A minibinder against a nuclear transport factor 2 family protein

The starting design was a 79-residue helical minibinder that laid its first two helices against a nuclear transport factor 2 family protein from Kineosporia. All structures and outcomes described here were computed, and none was measured.

Target sequence: MMSSVLEDLVQASTVSPVAMREVLARYLADEIEVRHQPADPTDGVYPAKTLLEALAQREELFTTLMPDYAETSRVSGDGDEITVELNLTGTLPDGTAIDVRGTDVVLVREGRIVRLTGSFDAEQMRPLVQALQG

Starting binder sequence: SRTLLEVIEDIVDFNERIVDELEEAGDDSDDSEVRFVAAQIKFFLIPLLEALAEGGGSEEAERLLRRLEEILRRIRRRQ

Co-folded model of the target and the binder:
């Protein structure tokens, strides 16, 4: 029985962010379109390997900055357009709590992920962005 | 467990590899990876390392800043 991107993402969402990235590694097209809402200068088409390494590095950075960093997700949608609702939590070194909600829309074509569109609440992101920028 | 500077160094290494591969390919058509590297360096890595260097004489932070400036020079020469 063959699994779908949706089924695998739903299962991985109950396990870990690493499991989620493993599903991406299995299904990403060789080149993947990355978009943001609102648009970002880094929007564009990337090799899948570049995206996967960037995501892993982001998780390591956040976990290093915030030892209590946690990322949870809830997956919904259909076989062609999957919504991943994300919640990022942690405590910055100065004691500031972060609690950031975001959404990734995963576009599937011919069993492959061809586009990711991400949005995160700018006000909820501000403390994390400021901590990373000094 | 790893220090923040060690994690940042891996991110600098990653960005350098992207530029290395772009230069070896001799292809100047892949603007998204160039924009990604430039944005990572200008808006994320440099400010972070400058804040760490202000915090008290980190020779490693200063070394990483010099590497980032060189990567930016390489990107500019490509364009």

The binder's first helix ran along the target helix spanning Thr50 to Thr64. Binder residues Leu4, Val7, Ile11 and Phe14 supplied the packing, while Arg2 and Arg17 formed salt bridges with target Glu60 and Glu53, respectively. The second helix began against the target's loop and strand from Pro41 to Pro47, which it met with Ser32, Glu33, Arg35 and Phe36. Farther along, binder Phe43, Phe44, Pro47 and Leu48 reached a patch formed by target Leu61, Leu132 and Gln133. Each new design was made from, and compared with, the best so far, called the incumbent.

The first design, V7R+F44V, was far inferior by the score. Binder Val7 had packed against target Glu60, Leu61 and Thr64, and binder Phe44 against target Leu61 and Leu132. The variant could not be placed on the target with confidence, so its contacts are unknown. A long, charged arginine may fit poorly in the valine's snug site, and a valine at 44 may be too short to reach the leucines, but the two effects could not be separated.

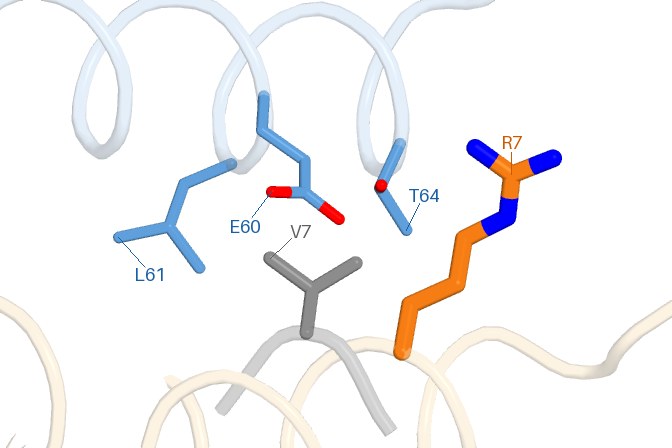
V7R near target Glu60, Leu61 and Thr64, with the old side chain in gray, the new one in orange and target residues in blue. Dashes in these pictures mark polar contacts in a single prediction; the text follows the consensus of the predictions, so the two can differ.

L4I+R35P was predicted to be strongly deleterious. Binder Ile4 kept the leucine's packing on target Thr64 and added Leu61. Binder Arg35 had hydrogen-bonded to the backbone of target Pro41 and Asp43, whereas proline made no lasting contact. Nearby, binder Ser32 lost its hydrogen bond to the target Val45 backbone, and binder Ala39 came to rest on target Thr42. Proline is the likelier cause, since it cannot donate those hydrogen bonds and tends to distort a helix.

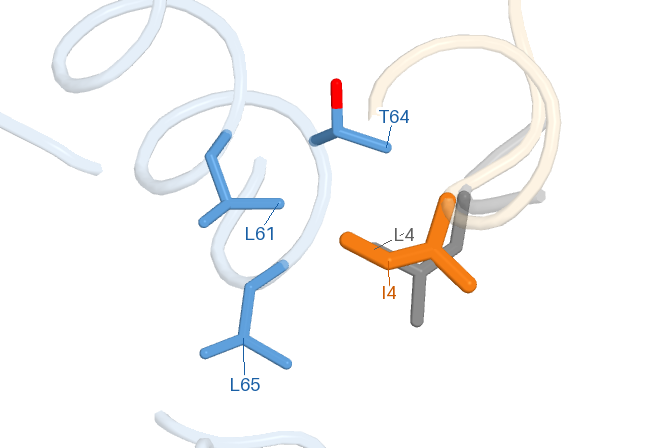
L4I beside target Leu61, Thr64 and Leu65.

The pair R17E+R35S also came out far inferior to the incumbent. Binder Glu17 gave up the salt bridge to target Glu53, and Ser35 no longer held the backbone of target Pro41 and Asp43. Glutamate brings a negative charge toward an acidic stretch of helix, and serine is presumably too short to span the gap that arginine bridged. Either loss could explain the result, although both designs that removed Arg35 had now fared badly.

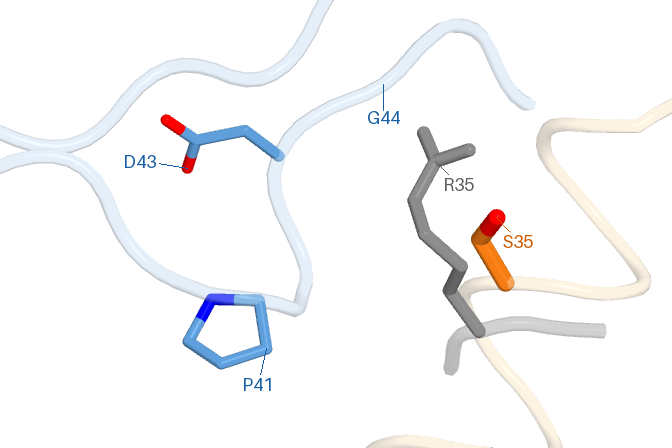
R35S with target Pro41, Asp43 and Gly44.

For F14E+F44L, the predicted effect was severely deleterious, and no reliable binding pose emerged. Binder Phe14 had covered target Thr50, Glu53, Ala54 and Gln57, a shallow surface along the helix that suits a broad, flat ring. Glutamate would remove that cover and put a like charge near target Glu53. Leucine at 44 would keep a hydrophobic side chain opposite target Leu61 and Leu132, making it the milder change chemically, but this design alone could not apportion the loss.

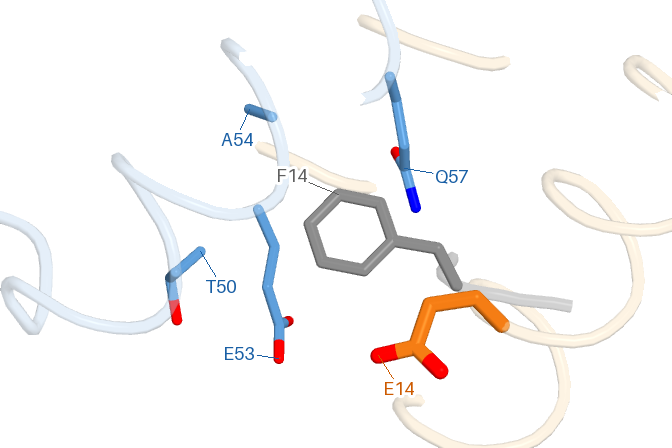
F14E with target Thr50, Glu53, Ala54 and Gln57.

On its own, E33T was inferior by the score. Binder Glu33 had packed against target Pro47 and hydrogen-bonded to target Thr50. Threonine only grazed target Val45, Tyr46 and Pro47, and the hydrogen bond was gone. The position seems to need the length of glutamate, whose methylene groups can lie against the proline ring while its carboxylate accepts a hydrogen bond from the Thr50 hydroxyl.

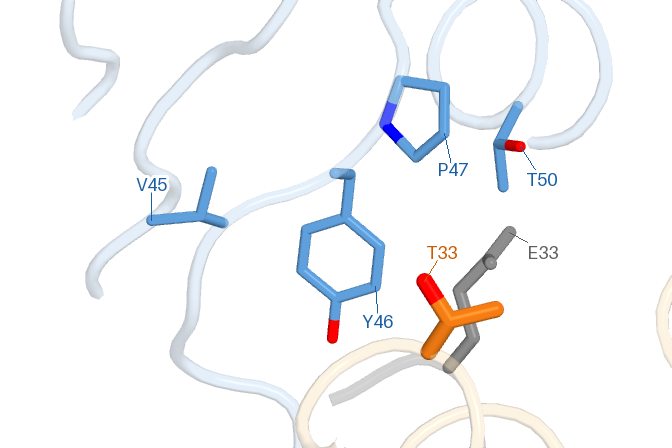
E33T near target Val45, Tyr46, Pro47 and Thr50.

The substitution I18W was predicted to be deleterious by a wide margin. Binder Ile18 had only brushed target Thr50, and tryptophan found no stable contact with the target. The changes appeared elsewhere. Binder Phe14 lost its packing on target Thr50 and Gln57, binder Asp10 no longer lay close to target Glu60, and binder Glu33 and Phe36 picked up packing on target Thr50 and Thr42, respectively. The bulky indole probably disturbed the seating of the first helix, so that a residue at the margin could spoil contacts at the center.

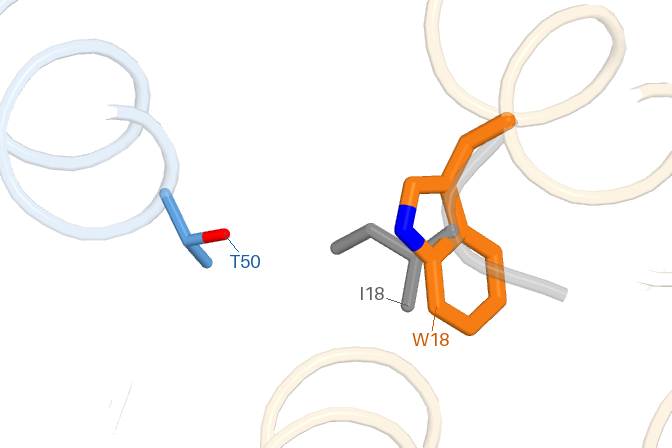
I18W and target Thr50.

S32A was predicted to be beneficial, and this design became the incumbent. Like the serine, binder Ala32 packed against target Gly44 and Tyr46 and hydrogen-bonded to Tyr46 through its own backbone. It lacked only the serine's hydrogen bond to the target Val45 backbone, so the contacts do not readily explain the gain. Alanine favors a helix more than serine does, and a methyl group is easier to bury than a hydroxyl. Either might have outweighed the missing bond.

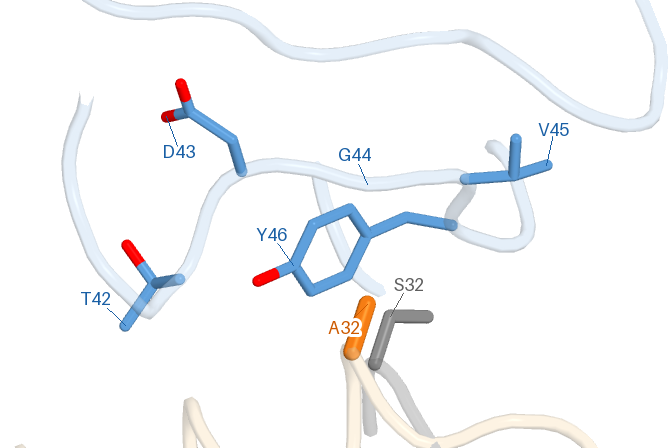
S32A against the target segment from Thr42 to Tyr46.

With Ala32 carried forward, P47L+L48F proved far inferior by the score. In the incumbent, binder Pro47 rested on target Gln133, while binder Leu48 packed against target Leu132 and shared a backbone hydrogen bond with it. The variant's placement was too uncertain to read contacts from. A proline within a helix usually bends it, so replacing it may have changed the path of the second helix, and phenylalanine may have crowded target Leu132. Neither substitution was tested separately.

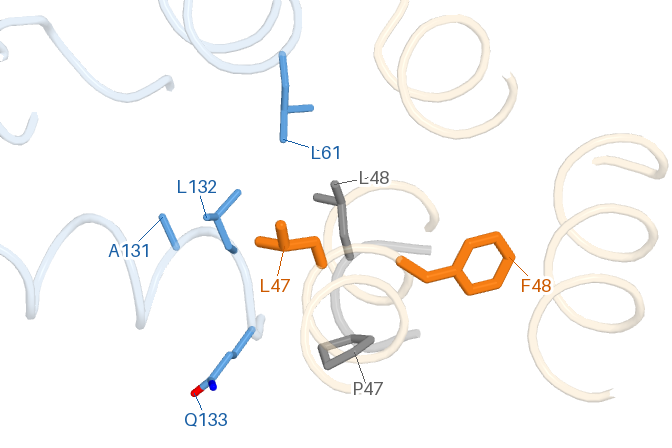
P47L+L48F, with the variant laid onto the earlier design's pose, near target Leu61, Ala131, Leu132 and Gln133.

A39S+F44L was superior by the score and took over as the incumbent, with Ala32 retained. Binder Ser39 made only glancing contact with target Thr42, as the alanine had. Binder Phe44 had been packing on target Leu132 alone in the preceding incumbent, whereas Leu44 reached both Leu61 and Leu132. A flexible aliphatic side chain may fit between the two leucines better than a rigid ring, though Ser39 could also have contributed. The result suggests that F14E was the main liability in the earlier design containing F44L.

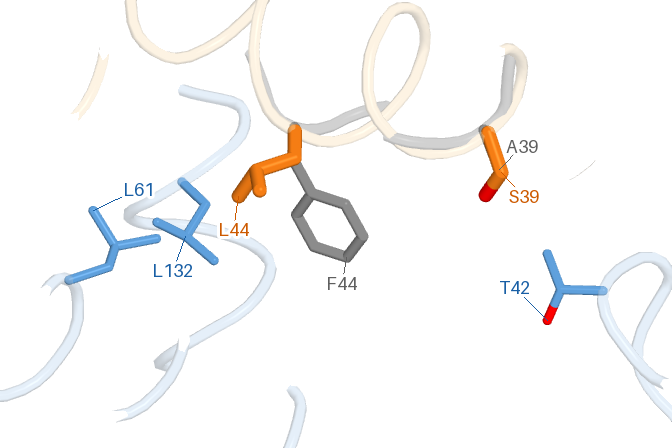
A39S+F44L with target Thr42, Leu61 and Leu132.

Against this incumbent, R2N+A32W was predicted to be deleterious. Binder Asn2 replaced the salt bridge to target Glu60 with a hydrogen bond. Binder Trp32 packed on target Tyr46, Pro47 and Thr50, but lost the contact with Gly44 and the backbone hydrogen bond to Tyr46. Its neighbor, binder Glu33, lost its packing on target Tyr46 and Pro47 and its hydrogen bond to Thr50. The indole appears to have taken the glutamate's place, which would fit a preference for a small residue at 32, although the lost charge at 2 may share the responsibility.

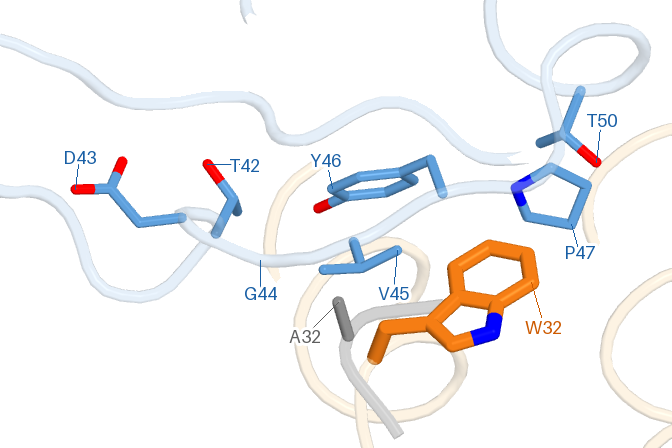
A32W beside the target segment from Thr42 to Pro47, and Thr50.

L22S+F43N was neutral in the prediction, and the incumbent stayed. Neither leucine nor serine at binder position 22 held a contact with the target. Binder Phe43 had hydrogen-bonded to target Gln133 through its backbone, and Asn43 made no persistent contact. Elsewhere, binder Glu33 gained packing on target Thr50, binder Phe36 gained target Ala54, and binder Asp10 was no longer near the like charge of target Glu60. These small shifts may have offset the lost bond, or the bond may have counted for little.

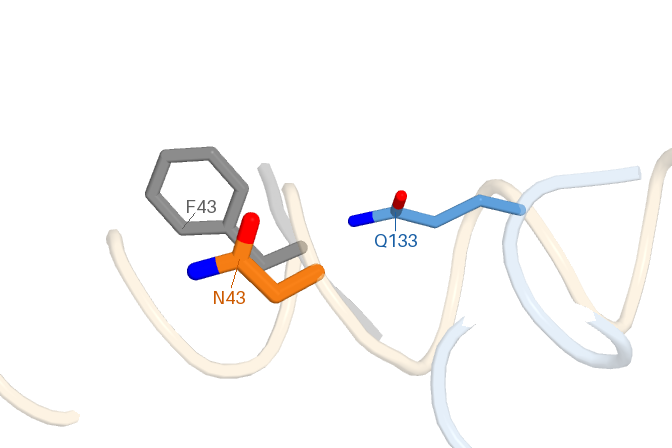
F43N, from the L22S+F43N design, with target Gln133.

Taken alone, F43N was neither superior nor inferior by the score. Binder Asn43 just touched target Gln133, again without the backbone hydrogen bond. With no second substitution to compensate, this suggests that neither the ring nor that bond contributed much to predicted binding.

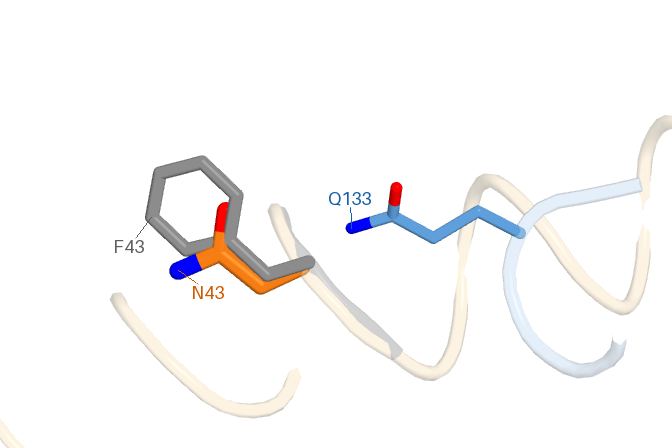
The single substitution F43N with target Gln133.

The predicted effect of D30N was neutral. Binder Asp30, in the loop before the second helix, had no regular partner on the target, while Asn30 hydrogen-bonded to the backbone of target Val45. An amide can donate to a backbone carbonyl where a carboxylate cannot. However, a bond made from an exposed loop competes with water, which may be why it brought no clear gain.

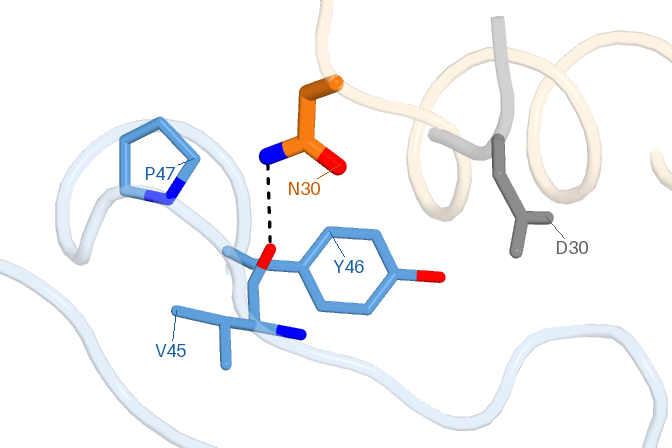
D30N, with the old binder laid onto the new pose, near target Val45, Tyr46 and Pro47.

D10S+E70D scored level with the incumbent. Binder Ser10 kept the backbone hydrogen bond to target Gln57 and removed the negative charge that Asp10 had held near target Glu60. Binder position 70, on the third helix, made no sustained target contact with either acid. The apparent repulsion was probably mild, perhaps screened by solvent or balanced by binder Arg2, which paired with the same glutamate.

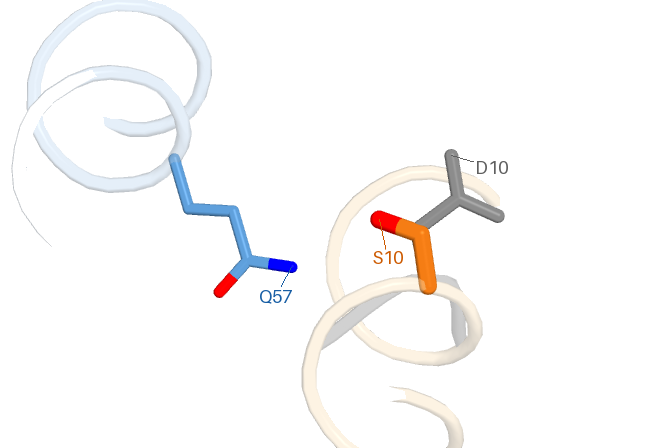
D10S beside target Gln57.

I11H+D30N was likewise predicted to be neutral. Binder His11 preserved the isoleucine's packing on target Gln57 and Leu61 and added a hydrogen bond to the Gln57 backbone. Binder Asn30 again bonded to the target Val45 backbone, and binder Phe36 gained packing on target Ala54. Since D30N had been neutral alone, histidine seems to be tolerated at 11, with its new bond perhaps just repaying the cost of partly burying a polar ring.

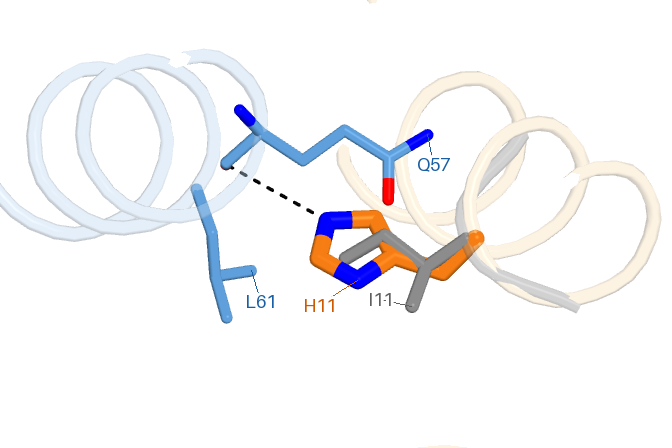
I11H with target Gln57 and Leu61.

By itself, L4I left the score essentially unchanged. Binder Ile4 packed on target Thr64 just as the leucine had, so this end of the interface appears to accept either isomer. Although the background now differed, the result points to R35P as the cause of the large loss in L4I+R35P.

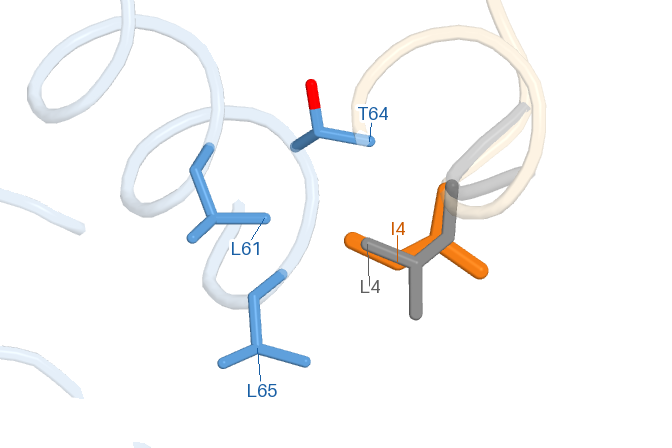
The single substitution L4I near target Leu61, Thr64 and Leu65.

The best design overall was therefore S32A+A39S+F44L. It was far superior to the starting design by the score, and its interface was predicted with confidence.

Final binder sequence: SRTLLEVIEDIVDFNERIVDELEEAGDDSDDAEVRFVASQIKFLLIPLLEALAEGGGSEEAERLLRRLEEILRRIRRRQ

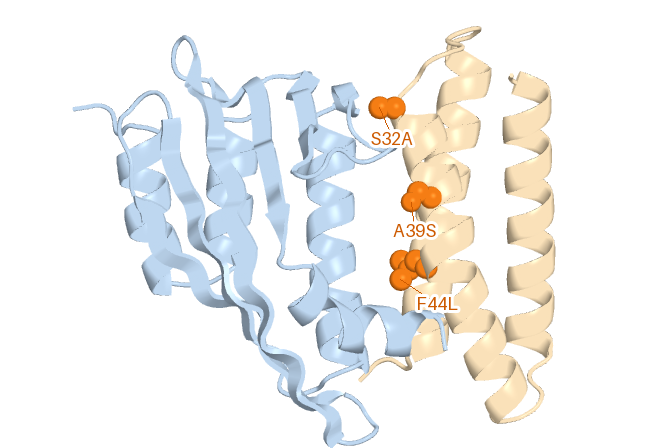
The whole final complex, with the target in pale blue, the binder in pale orange and the side chains that differ from the start as orange spheres.

Along the target helix from Thr50 to Thr64, the predictions favor a nonpolar binder face, with a broad ring at 14, a compact residue at 7 and leucine or isoleucine at 4. They also favor keeping binder Arg2 and Arg17 opposite target Glu60 and Glu53. At the target's loop and strand, they favor alanine at binder position 32, a long hydrogen-bond acceptor at 33 to reach target Thr50, and arginine at 35 to engage the loop backbone, with Phe36 retained against target Tyr46. For the patch around target Leu61 and Leu132, they favor leucine at 44, in company with Ser39, and leaving binder Pro47 and Leu48 in place. The evidence for positions 2, 7, 14, 17, 35, 39, 44, 47 and 48 comes from paired substitutions and is less certain individually.

The changes to avoid, on these predictions, are new charges at binder positions 7 and 14, an acid at 17, shortened side chains at 33 and 35, and tryptophan at 18 or 32. Positions 10, 11, 22, 30, 43 and 70 tolerated the substitutions tried, and extra hydrogen bonds from 11 and 30 brought no predicted gain. The target appears to reward a close fit of modest side chains around the existing anchors more than added bulk or additional polar contacts.